Q: The target is the addiction module antidote protein from Bdellovibrionales: MEQNKATKSYREGLIDRLRVSEELQLEHLSSALEDDMPDVFLLALRDVVEARGLARFAEEADLNREHLYRILSKDGNPKLDSFFKILKALGFSLSLKKAA

The starting antibody Fv, numbered sequentially along each chain: VH: QVQLQQSDAELVKPGASVKISCKASGYTFTKFEMHWAKQKPEQGLEWIGYIDPKDGSTKYNEKFKGKATLTADKSSSTAYMQLNSLTSEDSAVYFCKRGSWDHWGQGTTLTVSS VL: DIQMTQSPASLSVSVGETVTITCRASENIEEMLAWYQQKQGKSPQLLVYAANQLEDGVPSRFSGSGSGTQYSLKINSLQSEDFGSYYCQHSGTTLLTFGGGTRLEIK

Here is the predicted structure of the unmutated complex.
């Protein structure tokens, strides 16, 4: 009966926590990268963008907010330049580590 | 401040054509698609299609292919919808809207009367 | 094409009550959903986008929630100015789809 509401509560709670903690934002993204699944990472990135405020973030990144949300969807495939633009707007950067 | 100003109400005869305008201001016209929707009394909203003002590309709801033609003029920041072969079923309020999650024009009432 | 089923079709409530309007999609729409309010004789106004993001200037008594195929708009402490029609909208990569609407009447 309330399965979808319970699931929504957990995600809504996650977004609220991400909103007030940049450290949690980084951990959320890092955990998603460990899965080696692009879809998981894109959805985690969408969570962080949503937590920052989708409309404001889209303005800062010079992107249409609807387009931004769509390219970070499960079926999204942002171009590499869009991806780096999003990370730069978040204030994050990438570094490479050698795989174990 | 984003504004979408639509042309005035139209009263036309069956078989005629009409061109409804939507003048945009307060933003960069080419950054957003312009969508159009139809609303008949006692019915909900129907999506007609969109135009991307950057390159003129369009997408239509299949129901409105052949009925509606969408164009845009970047120099005047104005989108247009032409409706052809009008019948009484085309009597409705027509809205332009910026993007999927955004502002609406004030609406243009079209009355097709014999 | 994705179908949006909105319920209830109409609702009569008193000022101060809490209202929930639901929208169900025929398939997973990944939170690509908006809610609009339309007062009589006016154009629709955006309330919520991306399922749960409140548009600037919209009172905090409005909130959206949901994921996958099921979404809700909640209005806490209903005010007299909240009457009118409410529509959900899905935006896909190629299509927009509106729910059938909910007419909210104040007792």
């Amino acid at each position: 009966m309330e399965q979808n509401k319970a699931t929504k509560s957990y995600r809504e709670g996650l977004i609220d926590r991400l909103r007030v903690s940049e450290e949690l934002q980084l951990e959320h993204l890092s955990s998603a990268l460990e899965d080696d699944m692009p879809d998981v990472f894109l959805l985690a990135l969408r969570d962080v963008v949503e937590a920052r405020g989708l409309a404001r973030f889209a303005e800062e990144a010079d992107l249409n907010r609807e387009h931004l949300y769509r390219i970070l969807s499960k079926d999204g495939n942002p171009k590499l330049d869009s991806f780096f633009k999003i990370l730069k707007a978040l204030g994050f950067s990438l570094s490479l580590k050698k795989a174990a | 401040q984003v504004q979408l100003q639509q042309s005035d109400a139209e009263l036309v005869k069956p078989g005629a054509s009409v061109k409804i305008s939507c003048k945009a201001s307060g933003y960069t016209f080419t950054k957003f698609e312009m969508h159009w929707a139809k609303q008949k009394p006692e019915q909900g909203l129907e999506w007609i299609g969109y135009i991307d003002p950057k390159d003129g590309s369009t997408k239509y709801n299949e129901k409105f292919k052949g009925k509606a033609t969408l164009t845009a003029d970047k120099s005047s920041s104005t989108a247009y919808m032409q409706l052809n072969s009008l019948t009484s079923e085309d009597s409705a309020v027509y809205f332009c809207k910026r993007g999927s999650w955004d502002h609406w024009g004030q609406g243009t009432t079209l009355t097709v009367s014999s | 094409d994705i179908q949006m089923t909105q319920s209830p079709a109409s609702l009569s409530v008193s000022v101060g009550e809490t209202v929930t309007i639901t929208c169900r999609a025929s398939e997973n729409i990944e939170e690509m959903l908006a809610w609009y309010q339309q007062k009589q004789g006016k154009s629709p106004q955006l309330l919520v986008y991306a399922a749960n993001q409140l548009e600037d200037g919209v009172p905090s008594r409005f909130s959206g929630s949901g994921s996958g195929t099921q979404y809700s708009l909640k209005i806490n402490s209903l005010q007299s100015e909240d009457f009118g029609s409410y529509y959900c909208q899905h935006s896909g990569t190629t299509l927009l789809t509106f729910g059938g609407g909910t007419r909210l009447e104040i007792k």

A: Every structure and outcome here is a computed prediction, and none is measured.

Q: The first variant makes L:Y49V and L:E55H, where H: and L: mark the heavy and light chains and target residues have no prefix. Framework residue L:Y49 lies against L54 and R65, and L:E55 in CDR-L2 forms a salt bridge with R65. How does the pair alter predicted affinity?

A: It probably lowers it sharply, and no reliable pose emerges. Losing both an aromatic ring and a negative charge plausibly leaves R65 unsupported, though either change could be responsible.

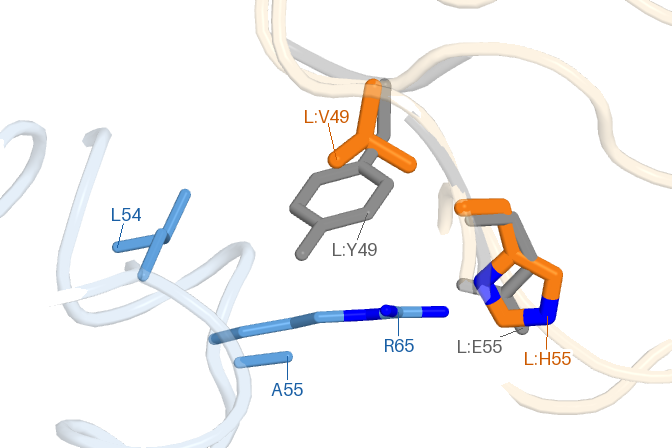
L:Y49V and L:E55H near L54 and R65, with old side chains gray, new ones orange and target residues blue. These views use one predicted model apiece and draw its polar contacts as dashes; some don't hold up in repeat predictions, and the text doesn't count them.

Q: L:A50 in CDR-L2 rests on Y69. Does L:A50S strengthen binding in the model?

A: No, predicted binding gets much weaker, with no trustworthy pose. Serine is only slightly larger, so this spot may tolerate little added bulk or polarity.

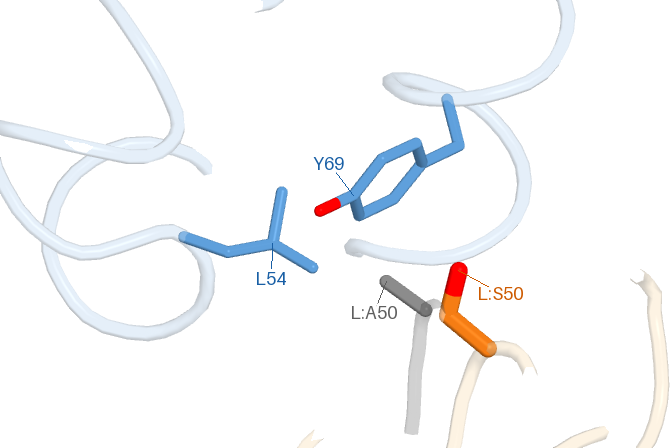
L:A50S beside L54 and Y69.

Q: Could L:Y49R alone, replacing the ring against L54 and R65, cost the binder some of its predicted grip?

A: Yes, the modelled grip loosens greatly, and the binder finds no convincing placement. Tyrosine's flat face likely suits both the leucine and the long stem of R65, whereas arginine removes it and brings a like charge.

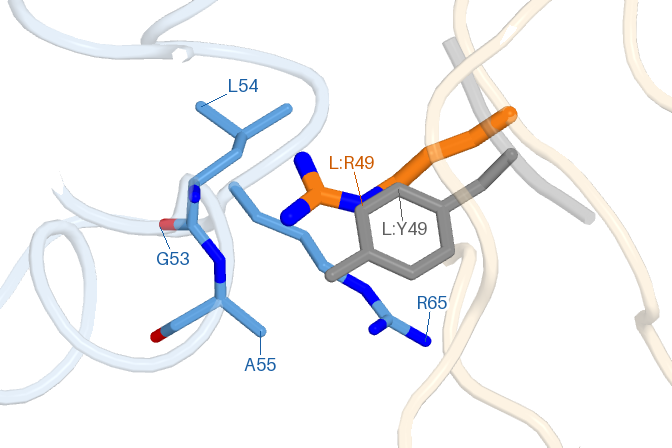
L:Y49R near L54, A55 and R65.

Q: L:Y49Q and L:A50L replace the residues touching L54, R65 and Y69. What happens to computed affinity?

A: It probably falls steeply, again without a dependable pose. Glutamine lacks the ring and leucine may crowd Y69, but their effects can't be separated.

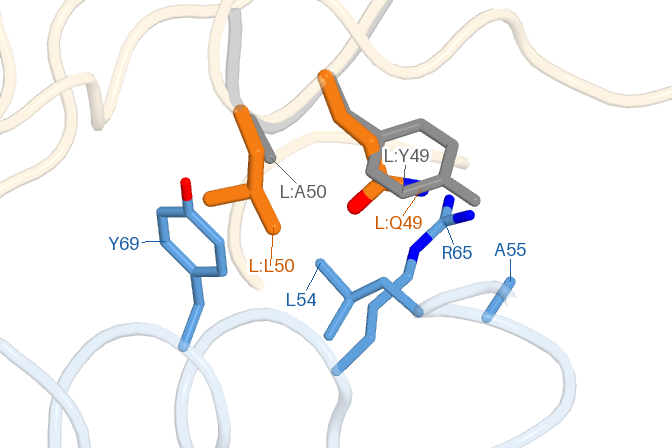
L:Y49Q and L:A50L near L54, R65 and Y69.

Q: H:G99 in CDR-H3 has no stable target contact, while the backbone of L:G92 in CDR-L3 hydrogen-bonds to R70. Do H:G99T and L:G92S strengthen predicted binding?

A: No, it is expected to stay about the same. H:T99 meets N64, but L:S92 only grazes R70, and H:S100 and L:T93 lose their packing on E66 and R70 respectively. Gains and losses may cancel, and the starting design remains the running best.

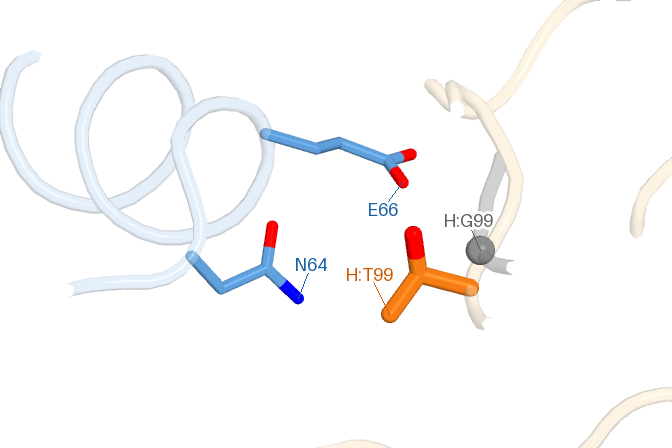
H:G99T beside N64 and E66.

Q: L:E30 in CDR-L1 sits near the similarly charged D75. Could L:E30H loosen the modelled grip?

A: No, the predicted grip stays about as before. Histidine lies against K74, and H:E33 gains a salt bridge with R70. Removing the repulsion seems insufficient by itself, and the change is not kept.

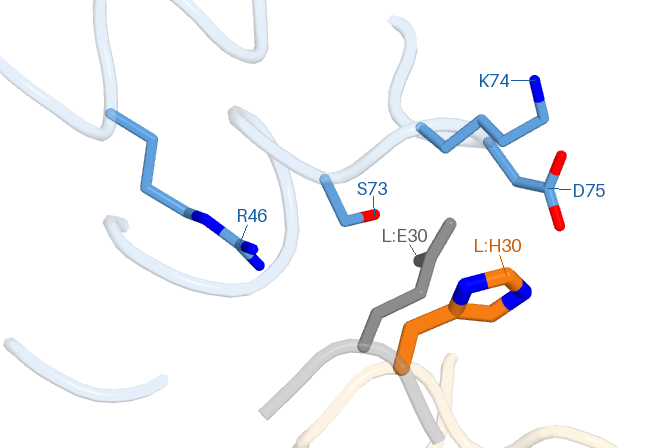
L:E30H near K74 and D75.

Q: How does L:A50E, replacing the methyl group against Y69, affect predicted affinity?

A: It probably lowers it severely, and no credible pose is found. Glutamate is long and costly to bury. With serine also faring badly, the likely requirement is a small, nonpolar side chain.

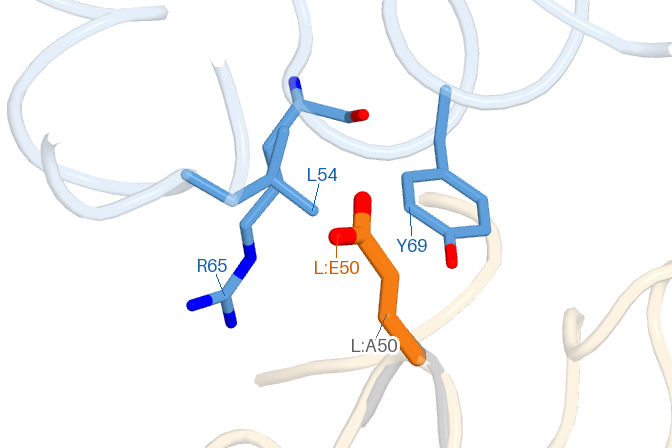
L:A50E near L54, R65 and Y69.

Q: L:E30Y replaces the acid near D75, and L:L96H replaces a CDR-L3 leucine with no lasting target contact. Does the pair strengthen computed binding?

A: Yes, predicted binding is stronger, and both changes enter the running best. L:Y30 packs against K74, and its backbone hydrogen-bonds to R46. L:H96 just brushes E66 and R70, while L:T93 leaves R70. A ring may suit the lysine's hydrocarbon stem, but neither change can be credited alone.

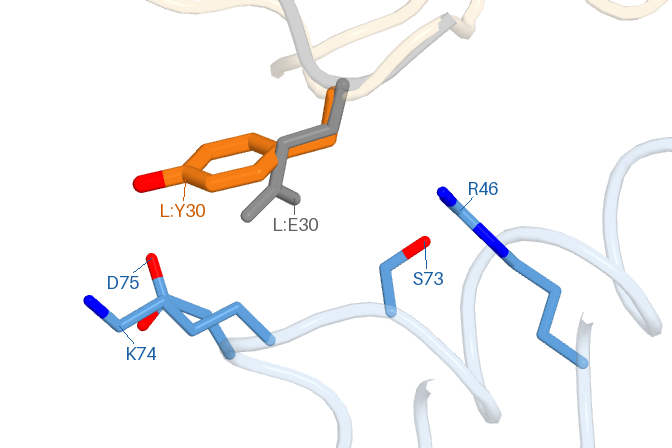
L:E30Y near R46, K74 and D75.

Q: H:G99 now grazes E66. H:W101, also in CDR-H3, covers R65, E66 and Y69, with a backbone hydrogen bond to R65. Could H:G99S with H:W101F cost some predicted grip?

A: Yes, the modelled grip loosens drastically, leaving no reliable pose. Phenylalanine may be too small to span this patch. Threonine at H:99 was tolerated in another pairing, which points toward the lost tryptophan without proving it.

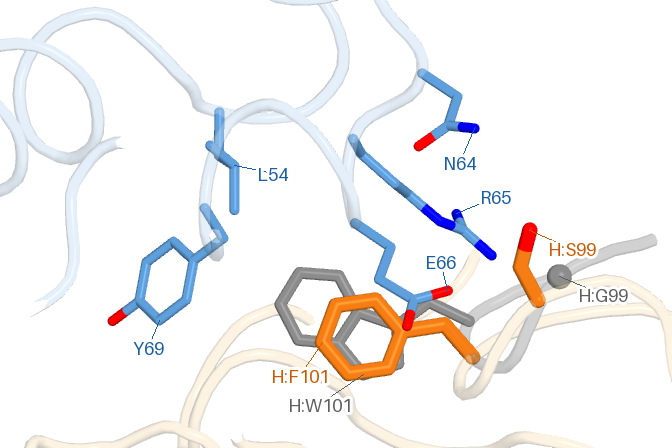
H:W101F and H:G99S near R65, E66 and Y69.

Q: L:Y30K replaces the residue touching R46 and K74, and L:Y49G strips the side chain from against L54 and R65. How does predicted affinity respond?

A: It probably drops steeply, and the pose is uncertain. Lysine adds positive charge to a basic patch, but every variant lacking L:Y49 has fared this badly, so that loss may be enough.

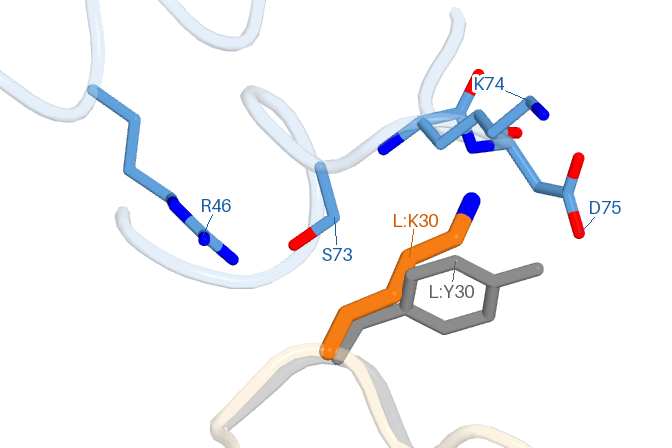
L:Y30K near R46, K74 and D75.

Q: H:D102 in CDR-H3 makes only glancing contact with R65. Does H:D102E strengthen modelled binding?

A: No, predicted binding gets weaker. The glutamate finds no steady partner, and the pose shifts. H:S100 gains a hydrogen bond to E66 and L:Q53 meets L54, but the hydrogen bonds from the H:W101 backbone to R65 and from L:S91 to E66 disappear. The longer acid may unsettle the loop.

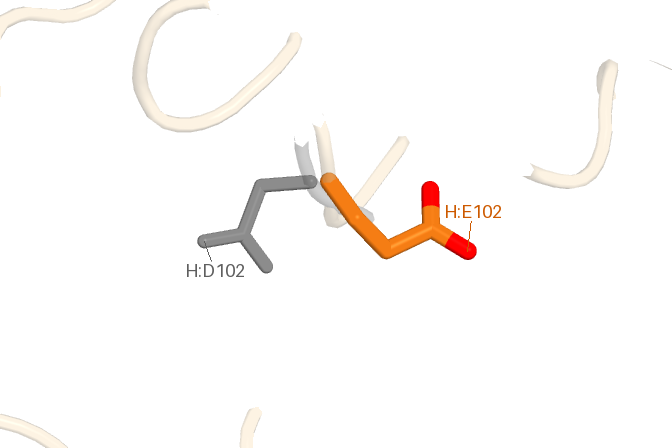
H:D102E, with no target residue near enough to be drawn.

Q: H:S100 in CDR-H3 hydrogen-bonds to E66 through its backbone. Could H:S100G loosen the predicted grip?

A: No, the modelled grip tightens, and this becomes the running best. The H:G100 backbone bonds to both R65 and E66, the H:W101 backbone switches its bond from R65 to E66, and H:D102 forms a salt bridge with R65. Glycine's small size and flexibility probably let the loop settle more snugly.

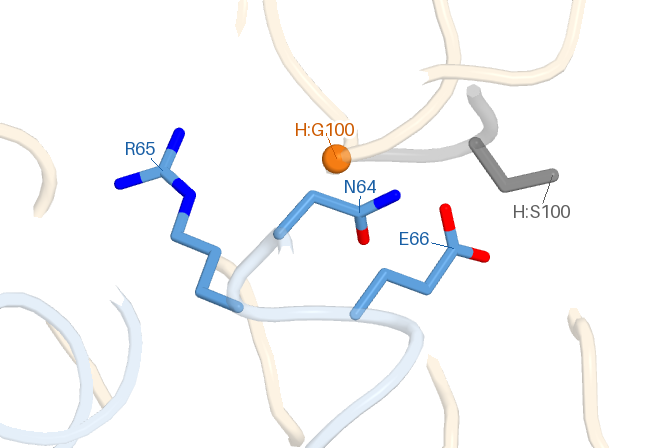
H:S100G beside N64, R65 and E66.

Q: H:F32 in CDR-H1 rests on N64, and L:Y30 touches R46 and K74. How do H:F32Y and L:Y30Q affect computed affinity?

A: They probably leave it about unchanged, and the pair is not kept. H:Y32 stays on N64. L:Q30 keeps the tyrosine's contacts and adds a hydrogen bond to the K74 backbone, so a ring seems optional there. H:G100 also bonds to N64 and H:D102 packs against R65, without an evident payoff.

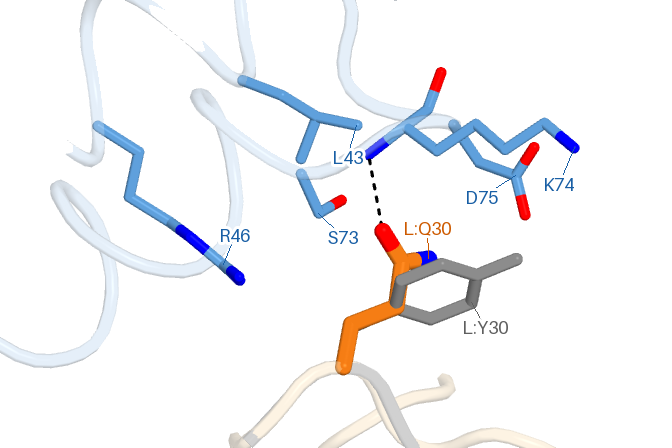
L:Y30Q near R46, K74 and D75.

Q: L:Q53 in CDR-L2 now only skims the target's E50. Does L:Q53R strengthen predicted binding?

A: No, binding is expected to weaken. Arginine packs against E50 and forms a salt bridge with it, but also approaches R19. That repulsion, or the extra length, may outweigh the new bridge.

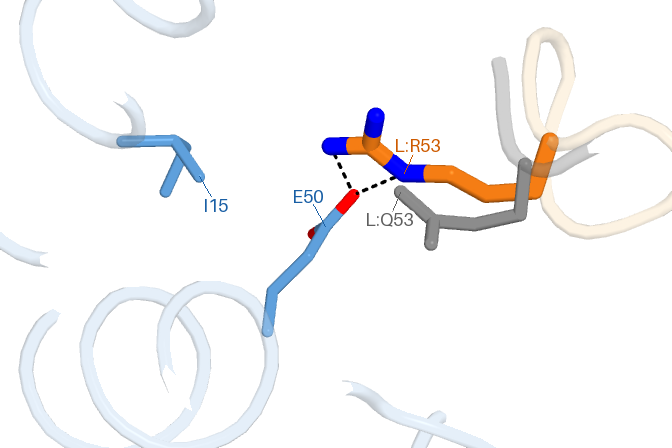
L:Q53R near I15 and E50.

Q: L:Y30 contacts R46 and K74, while its neighbor L:E31 forms a salt bridge with R46 and lies on Y69. Could L:Y30R with L:E31D cost some modelled grip?

A: Yes, the predicted grip loosens greatly. The pose shifts, with L:R30 pairing with D62 near the like charge of K85 and L:D31 holding no steady contact. Backbone bonds from H:K31 to N64 and from H:W101 to E66 vanish. Arginine may be repelled from its original basic patch, or aspartate may be too short for R46.

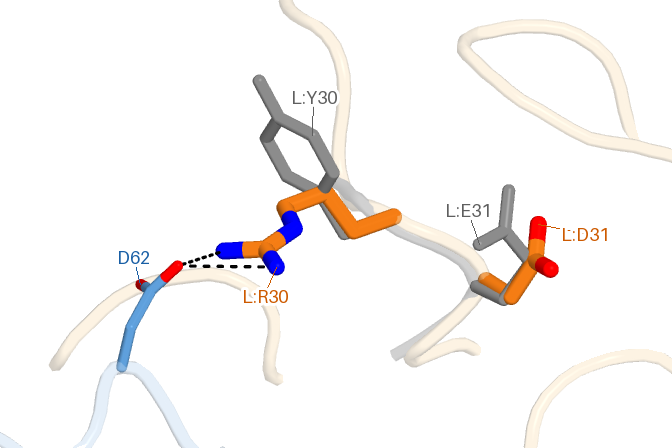
L:Y30R and L:E31D, with the target's D62.

Q: H:G100S replaces the glycine bonded to R65 and E66, and L:Y30H swaps the ring by R46 and K74. What is the effect on predicted affinity?

A: It probably falls a long way. L:H30 keeps the tyrosine's contacts, but H:S100 bonds only to E66, H:W101 bonds to R65 again, and H:D102 loses its salt bridge. Undoing the glycine's arrangement likely contributes, though histidine may share the cost.

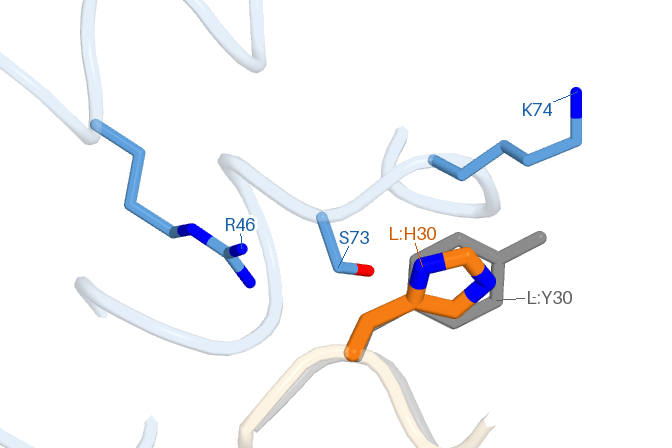
L:Y30H near R46, S73 and K74.

Q: H:F32Y alters the ring on N64, and L:T94D replaces a CDR-L3 residue with no regular target contact. Do they strengthen computed binding?

A: No, predicted binding stays about the same, and neither is kept. H:Y32 still rests on N64, L:D94 finds no steady partner, and H:K31 loses its backbone bond to N64. The new polar groups seem to add little.

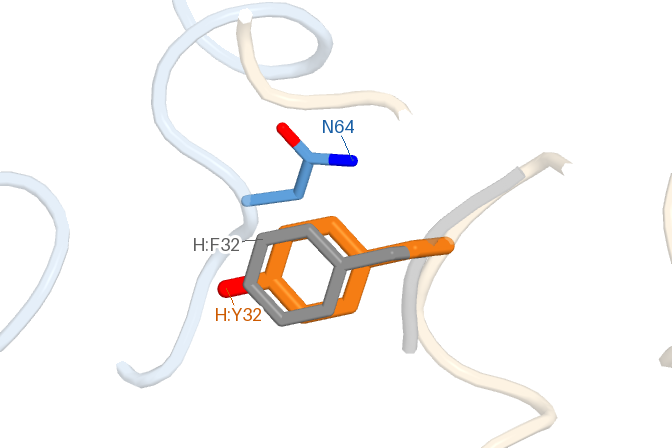
H:F32Y beside N64.

Q: H:F32Y, at the N64 contact, now comes with L:Q53N, shortening the residue that skims E50. Could they loosen the predicted grip?

A: No, the modelled grip tightens, and this becomes the running best. H:Y32 remains on N64, and L:N53 hydrogen-bonds to E50. The shorter, neutral amide may sit at a better distance. H:F32Y brought no gain in its other pairings, which hints at the asparagine, but neither change is tested alone.

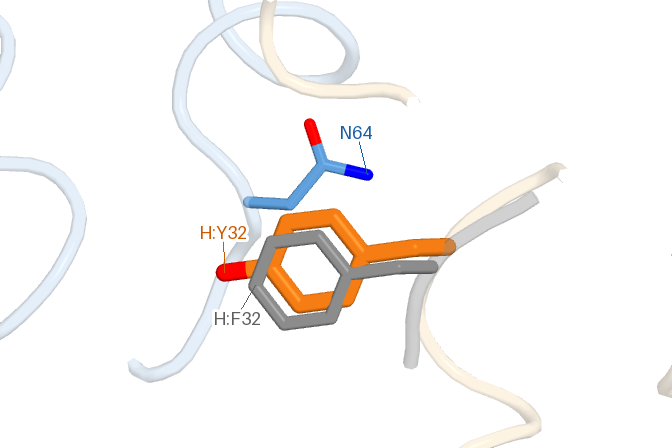
H:F32Y next to N64.

Q: Which design is best overall?

A: That last variant, carrying H:F32Y, H:S100G, L:E30Y, L:L96H and L:Q53N. It is predicted to bind far better than the start, with moderate confidence in its interface.

Its sequence is: VH: QVQLQQSDAELVKPGASVKISCKASGYTFTKYEMHWAKQKPEQGLEWIGYIDPKDGSTKYNEKFKGKATLTADKSSSTAYMQLNSLTSEDSAVYFCKRGGWDHWGQGTTLTVSS VL: DIQMTQSPASLSVSVGETVTITCRASENIYEMLAWYQQKQGKSPQLLVYAANNLEDGVPSRFSGSGSGTQYSLKINSLQSEDFGSYYCQHSGTTLHTFGGGTRLEIK

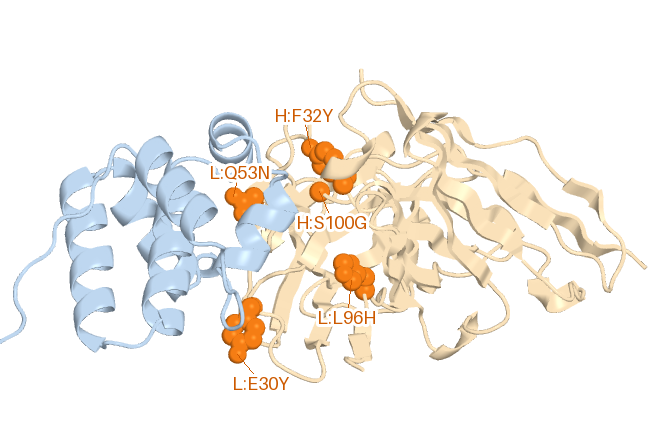
The final complex, with the target pale blue, the binder pale orange and the changed side chains as orange spheres.

Q: What does this target want from a binder?

A: The predictions favor a close fit around L54 and the helical residues R65, E66 and Y69. That means aromatic bulk at L:Y49 and probably H:W101, a small nonpolar residue at L:A50, and glycine at H:100 so the backbone can hydrogen-bond to R65 and E66. L:M32 packs against Y69 and R70, and L:S91 bonds to E66.

Around this core, the favored design pairs H:D102 and L:E55 with R65, L:E31 with R46, and H:K31 with D62. It sets a ring at H:32 against N64, a short neutral amide at L:53 against E50, and an uncharged residue such as tyrosine at L:30 against K74.

The predictions argue against replacing L:Y49, enlarging L:A50, lengthening H:D102 or putting arginine at L:53. Shrinking H:W101 or L:E31 and adding positive charge at L:30 also look risky, though each appears only alongside another change.